Interviewer: The target is the ribosomal-protein-alanine N-acetyltransferase from Tindallia.

Target sequence: MKNEEAVIRPMKVEDIPGIIDIEVQCFPTPWTHHAFRMELRNKLAVYQVADINKKIAAYGGMWLIMDEAHITNVAVHPKFQGQGLGRKIMEALMEEARQRHMQRMTLEVRKSNETALGLYKSMDFLVSGIRPGYYHDNGEDAIIMWKNLIGSDFFI

Starting minibinder: QSLSDLAIELRDEFMKFLQAINEDEEDDEELDERYLKLIDKAADIMEKFKEAKDDDDDDDENKEMLKEQLDFIRKLVKDLKKFKVYFKI

Predicted starting complex, target first:
């Protein structure tokens, strides 16, 4: 079957080579294998992968600090883009954050990344500010966005 | 120990970490431990600011100072999240 279902699950150390494959293809300054191993040692970090037939199609992570979930990265392998995997990863992170009683979620995104901005706005993230020159590769500003998690439909 | 002192200590430790990277004088495991320690300390300090803010209803000037210091810690967290792009070991 051509369109196998993605399994969203916690990141394991064995997933890192597949995550690096995504990083190298998606970013001009990819995170290293070492950086992802550090995330496994970081007790604040929560990471999810999208696994399709034992291939890592997408990943995302966050740091849980105080009552805030701080997204670190979300990326989708180019071969698997256009299938809603970015949304599925974000939904899994939001679910984990809610289960851990986080009140809000925040992220940084390039001003030029219209696809990600569109996704986050569709998930009720709101622009709250700008961090000038945040991205070192080209000096691009970051758009800072926040989402309130406490209005979950589950509880009403 | 005051919350302002803790914020100053965190800033100073972050600056020392940046200096250690620039001077290339510590091994990778030492740098790793310092990075993780900075993250943990930032999270602990943010929790203490939340607790202090919840307890301090009568002092508007103190509440504004706590907000400013919490915003500083948030900016530091954003820098730590980004730093992995340039963390070379």
């Amino acid at each position: 079957m051509k369109n196998e279902e993605a399994v969203i699950r916690p990141m394991k150390v064995e997933d890192i080579p597949g995550i690096i494959d995504i990083e190298v293809q998606c970013f001009p300054t990819p995170w290293t294998h070492h950086a992802f191993r550090m995330e496994l040692r970081n007790k604040l970090a929560v990471y999810q992968v999208a696994d399709i037939n034992k291939k890592i199609a997408a990943y995302g992570g966050m740091w849980l600090i105080m009552d805030e979930a701080h997204i670190t990265n979300v990326a989708v392998h180019p071969k698997f883009q256009g299938q809603g995997l970015g949304r599925k990863i974000m939904e899994a992170l939001m679910e984990e954050a809610r289960q851990r009683h986080m009140q809000r979620m925040t992220l940084e995104v390039r001003k030029s990344n219209e696809t990600a901005l569109g996704l986050y706005k569709s998930m009720d993230f709101l622009v709250s500010g700008i961090r000038p020159g945040y991205y070192h590769d080209n000096g691009e500003d970051a758009i800072i966005m926040w989402k309130n998690l406490i209005g979950s439909d589950f509880f009403i | 120990q005051s919350l302002s002192d803790l914020a100053i200590e965190l800033r100073d430790e972050f600056m020392k970490f940046l200096q250690a990277i620039n001077e290339d004088e510590e091994d990778d495991e030492e740098l790793d431990e310092r990075y993780l320690k900075l993250i943990d300390k930032a999270a602990d300090i943010m929790e203490k600011f939340k607790e202090a803010k919840d307890d301090d209803d009568d002092d508007d000037e103190n509440k504004e100072m706590l907000k400013e210091q919490l915003d500083f810690i948030r900016k530091l967290v954003k820098d730590l999240k980004k730093f992995k792009v340039y963390f070379k070991i």

Designer: Every structure and outcome here is computed, not measured.

Interviewer: The first trial is I to V at binder position 39, in helix 2, where isoleucine rests against the target's N42, L44 and W63. Is that a gain or a loss for binding?

Designer: A predicted loss. Valine keeps N42 and L44 but loses W63, and the pose shifts. Being a carbon shorter, it probably cannot reach the tryptophan.

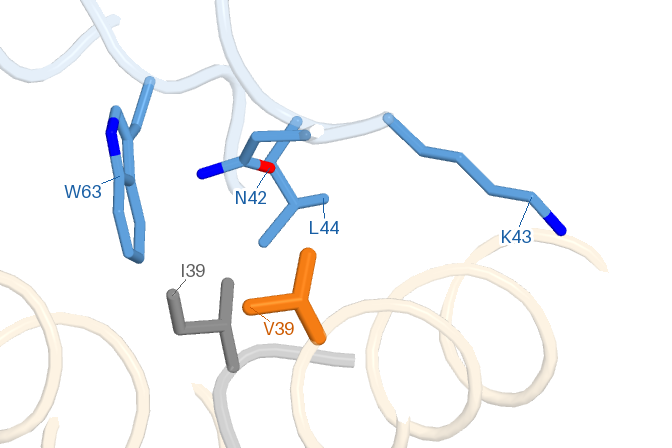
I to V at position 39 near target N42, L44 and W63, with the old side chain gray, the new one orange and target residues blue. Only one of the repeated predictions is pictured each time, with dashes for its possible hydrogen bonds; the text follows the consensus of the predictions, so the two can differ.

Interviewer: Rank I to T at position 39, in that same patch, against the template, our best design so far.

Designer: The template is predicted to bind far more strongly. The variant has no reliable pose. Threonine is polar as well as short, so this spot likely needs both reach and hydrophobicity.

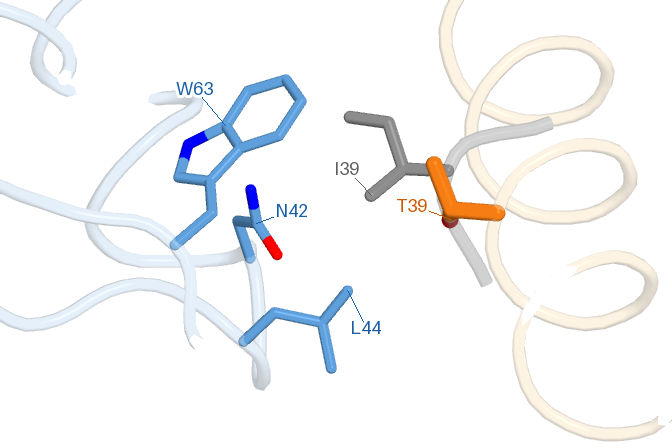
I to T at position 39, overlaid on the earlier pose, near target N42, L44 and W63.

Interviewer: In helix 3, K81 lies against the target's W63, H70 and T72, hydrogen-bonds to the I71 backbone and forms a salt bridge with E108. Would K to R at position 81 leave binding unaffected?

Designer: Yes, essentially, by prediction, so the template stays. Arginine loses H70 and T72 but keeps the rest, and a long, positive side chain may be what matters.

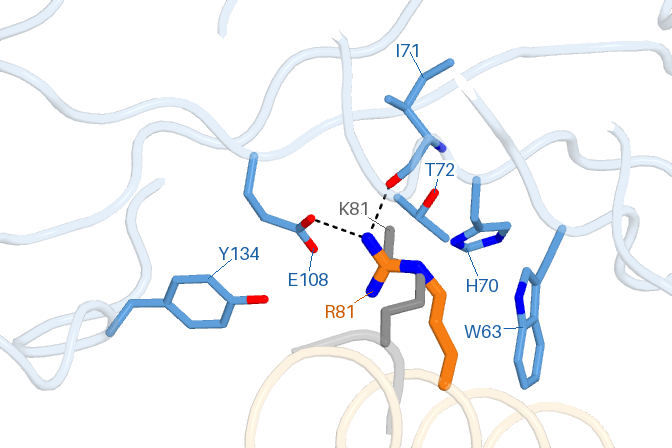
K to R at position 81 among target W63, H70, I71, T72 and E108.

Interviewer: Next come R to N at position 74 and K to E at position 78, both in helix 3. R74 pairs with the target's E68, while K78 pairs with E108 and contacts I144 and the Y134 backbone. What affinity change is expected?

Designer: A decrease. The pose moves, N74 only grazes the target's I65 and M66, and E78 hydrogen-bonds to H70. Losing salt bridges to an acidic surface is a plausible cause, though I cannot separate the mutations.

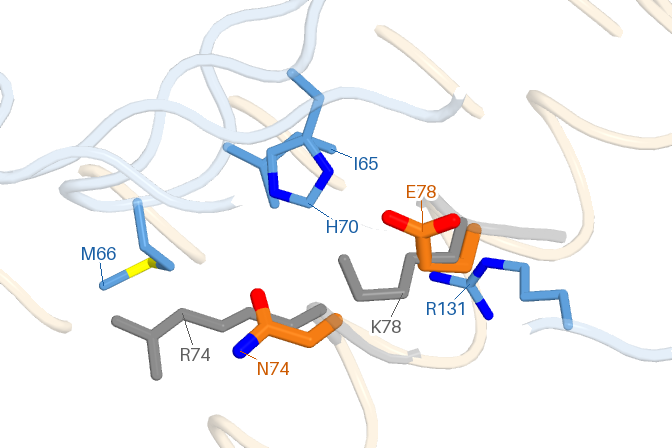
R to N at position 74 and K to E at position 78, with the old binder overlaid on the new pose, near target I65, M66 and H70.

Interviewer: Would R to K at position 74, again the partner of target E68, make a stronger or weaker candidate?

Designer: Stronger, the prediction says, and it becomes the template. Lysine keeps the salt bridge and also leans on the target's M66. The pose shifts, and binder K84 gains a hydrogen bond to the target's A35 backbone. The slimmer cation may simply fit better.

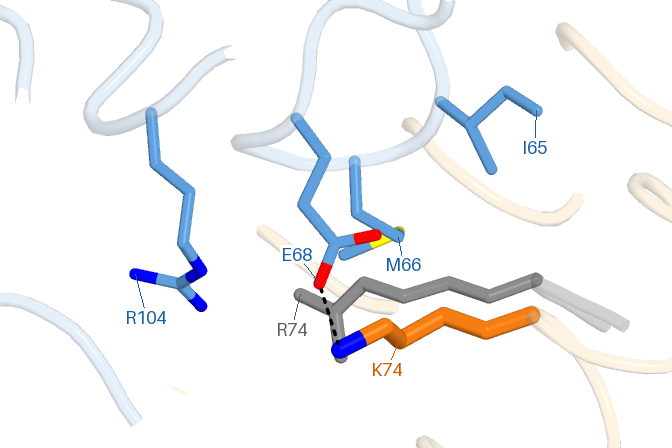
R to K at position 74, with the old binder overlaid on the new pose, near target M66, E68 and R104.

Interviewer: D32, in helix 2, hydrogen-bonds to the target's H34 and touches M38. Is D to L at position 32 a gain or a loss?

Designer: A large predicted loss, with no dependable pose. Leucine cannot make that hydrogen bond, which may help anchor this end of the helix.

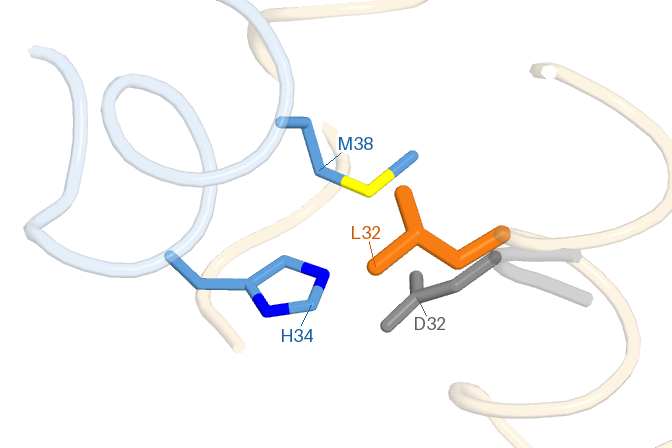
D to L at position 32, overlaid on the earlier pose, near target H34 and M38.

Interviewer: M46, in helix 2, sits against the target's L44, I65 and M66. How does M to Q at position 46 rank against the template?

Designer: The variant is predicted to bind more strongly and is carried forward. Glutamine still lies against I65 and M66 and adds hydrogen bonds to the backbone of L64 and M66. Its amide probably satisfies backbone groups that methionine could only cover.

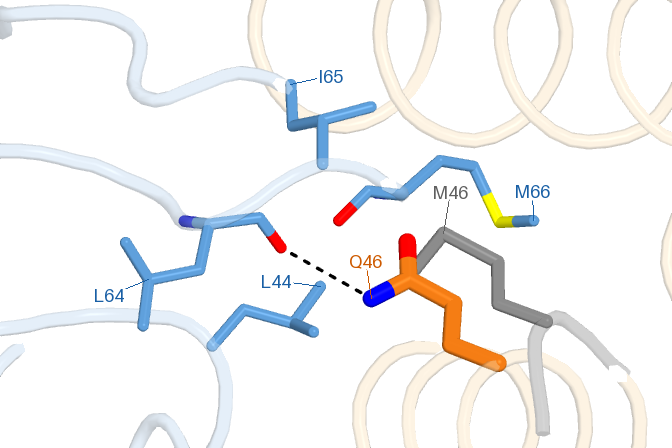
M to Q at position 46 near target L44, L64, I65 and M66.

Interviewer: Take D to M at position 40 with K to R at position 81. D40, in helix 2, pairs with the target's K43, and K81 now touches W63, I65 and H70. Is binding unaffected?

Designer: No, it is predicted to drop. M40 makes no lasting contact, while R81 keeps the lysine's contacts and adds the I71 backbone and E108. Arginine was neutral on an earlier template, so I suspect the lost K43 salt bridge, though it isn't tested alone.

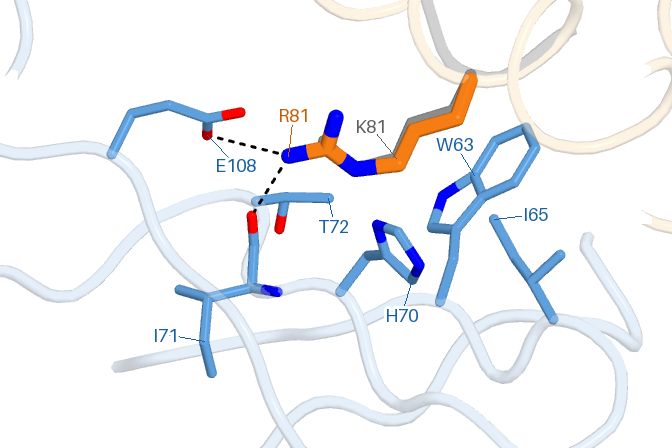
K to R at position 81 among target W63, I65, H70, I71 and E108.

Interviewer: What affinity change is expected from K to E at position 74 with I to A at position 89? K74 touches the target's M66 and pairs with D67 and E68. I89, the binder's last residue, brushes H34, A35 and M38.

Designer: A large decrease. E74 keeps M66 but puts negative charge beside D67 and E68, and A89 only skims T32. Repulsion is a likely contributor, but the shorter tail residue may cost something too.

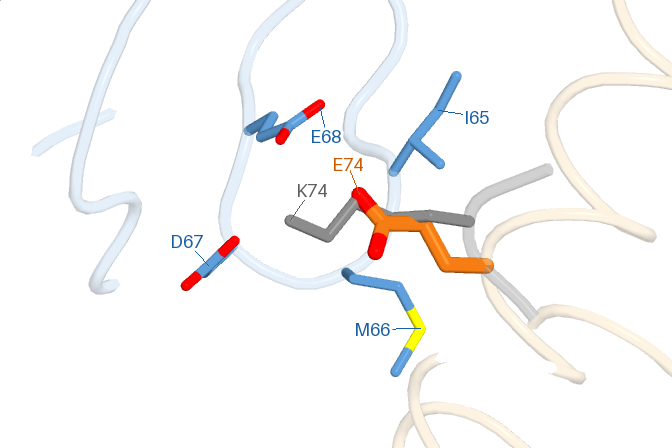
K to E at position 74 near target M66, D67 and E68.

Interviewer: F49, in helix 2, rests on the target's M66. Is F to Y at position 49 a stronger or weaker candidate?

Designer: Much weaker, as modelled. Tyrosine still touches M66, though binder L80 loses the target's W63. The contacts don't explain so large a drop; perhaps the hydroxyl is poorly accommodated.

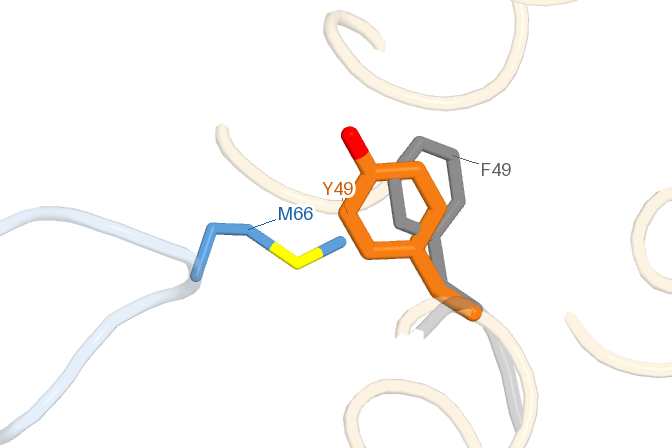
F to Y at position 49 beside target M66.

Interviewer: Is I to V at position 89, with its light touch on target H34, A35 and M38, a gain or a loss?

Designer: A computed loss. Valine has no stable contact, and binder L80, K84 and Y86 lose contacts with the target's W63, A35 and H136, respectively. The larger isoleucine may help seat the end of helix 3.

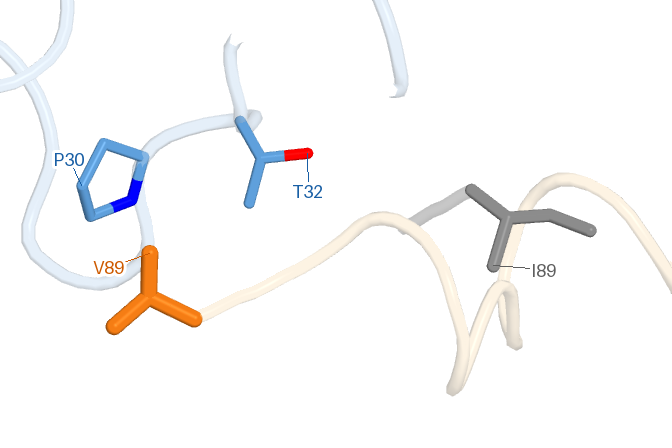
I to V at position 89, with the old binder overlaid on the new pose, near target P30 and T32.

Interviewer: Rank K to R at position 78 plus K to A at position 81 against the template. K78 now touches the target's I65 and H70 and pairs with E68, while K81 lies on W63, I65 and H70.

Designer: The template is predicted to be stronger. R78 keeps only I65, and A81 only W63. The lost salt bridge and the reduced packing could each be responsible.

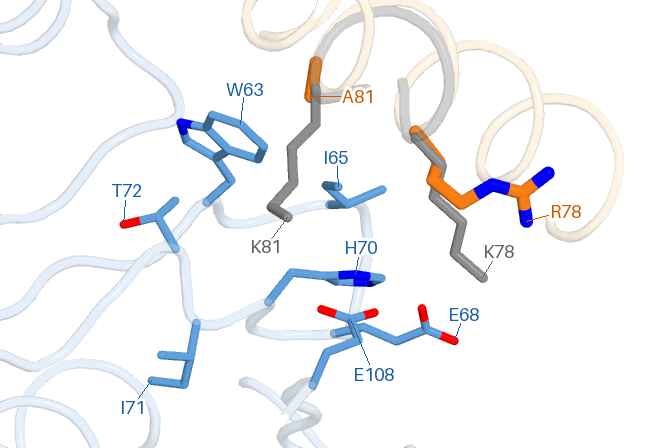
K to R at position 78 and K to A at position 81 near target W63, I65, E68 and H70.

Interviewer: Q46 hydrogen-bonds to the target's backbone at L64 and M66. Would Q to F at position 46 leave binding unaffected?

Designer: No, the modelled binding falls. Phenylalanine touches L44, I65 and M66, as methionine did, without the hydrogen bonds. That supports the idea that glutamine's amide is its advantage.

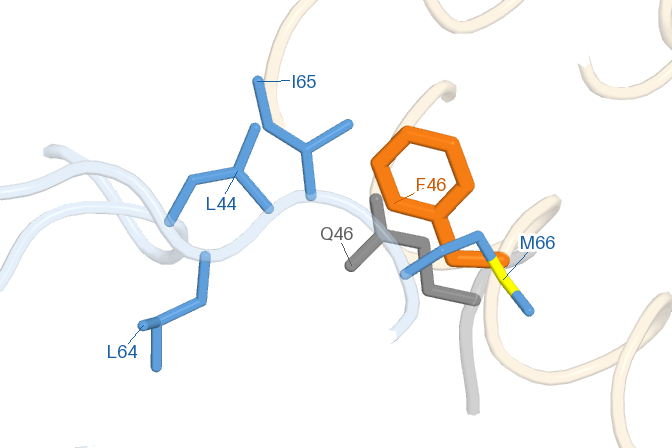
Q to F at position 46 near target L44, L64, I65 and M66.

Interviewer: Now L to I at position 36 accompanies F to Y at position 49. L36, in helix 2, lies against the target's M38 and R41, and F49 against M66. What affinity change is expected?

Designer: A large decrease. The pose shifts, I36 keeps the leucine's contacts, and Y49 loses its hold on the target. Tyrosine alone was already very costly, so this says little about isoleucine.

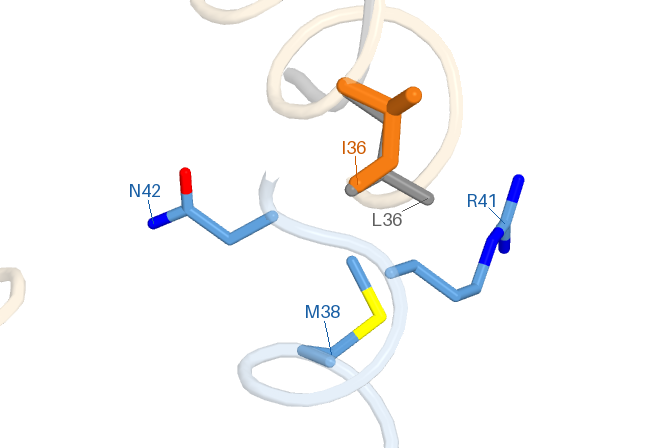
L to I at position 36 near target M38, R41 and N42.

Interviewer: Consider Y to W at position 35, in helix 2, with V to I at position 85, in helix 3. Y35 grazes the target's M38 and W63, and V85 grazes W31 and Y134. Stronger or weaker?

Designer: Predicted to be stronger, so this is the new template. W35 settles against W63, and I85 against W31 and T72. Binder K81 also regains its hydrogen bond to the target's I71 backbone. Larger hydrophobic side chains probably fill loose spots, though neither can be credited alone.

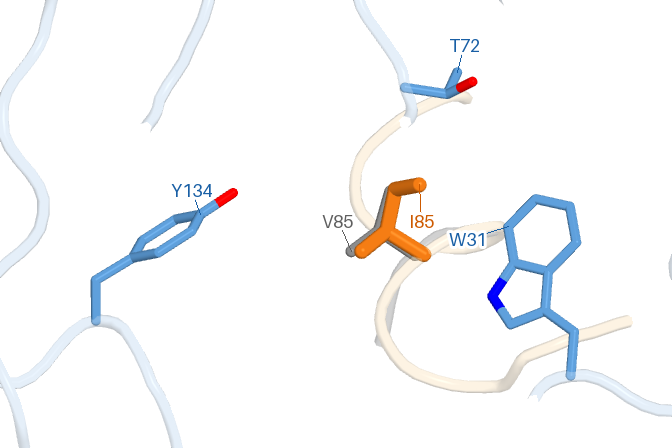
V to I at position 85 near target W31, T72 and Y134.

Interviewer: Is L to Y at position 36 with A to M at position 43 a gain or a loss? L36 rests on the target's M38 and R41, and A43, also in helix 2, hardly reaches K43 and L44.

Designer: A large predicted loss. Y36 keeps the leucine's contacts and M43 presses on K43 and L44, but the pose shifts. Binder I39 loses the target's W63, and K74 loses packing against M66 and E68. Extra bulk at either position may push the helix out of place.

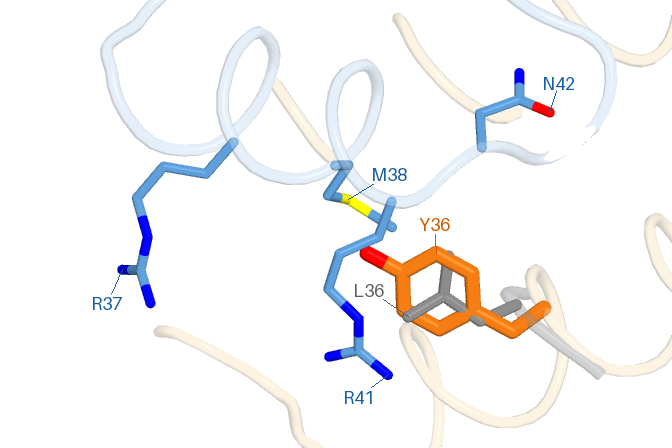
L to Y at position 36 near target M38, R41 and N42.

Interviewer: Which design is best overall?

Designer: The one carrying R to K at position 74, M to Q at position 46, Y to W at position 35 and V to I at position 85. It is predicted to bind far better than the start, with a confidently modelled interface.

Final sequence: QSLSDLAIELRDEFMKFLQAINEDEEDDEELDERWLKLIDKAADIQEKFKEAKDDDDDDDENKEMLKEQLDFIKKLVKDLKKFKIYFKI

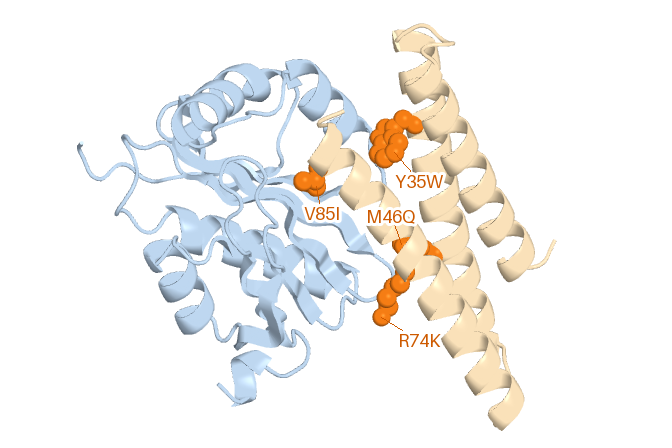
The final complex, with the target pale blue, the binder pale orange and side chains that differ from the start as orange spheres.

Interviewer: What does this target want from a binder?

Designer: The predictions favor hydrophobic packing around its W63, W31 and M66. On the binder, that means isoleucine at 39, phenylalanine at 49, and tryptophan at 35 together with isoleucine at 85, with isoleucine kept at 89. They also favor well-placed polar groups: glutamine at 46 for the target's L64 and M66 backbone, aspartate at 32 for its H34, and probably aspartate at 40 for its K43. Helix 3 does best with lysines at 74 and 78, by the target's acidic D67 and E68, and a long, positive side chain at 81.

They disfavor shortening 39 or 89, tyrosine at 49, and hydrophobic replacements for the hydrogen-bonding residues at 32 and 46. On the weaker evidence of paired mutations, also avoid acids at 74 or 78, alanine at 81, and enlarging 36 and 43 together.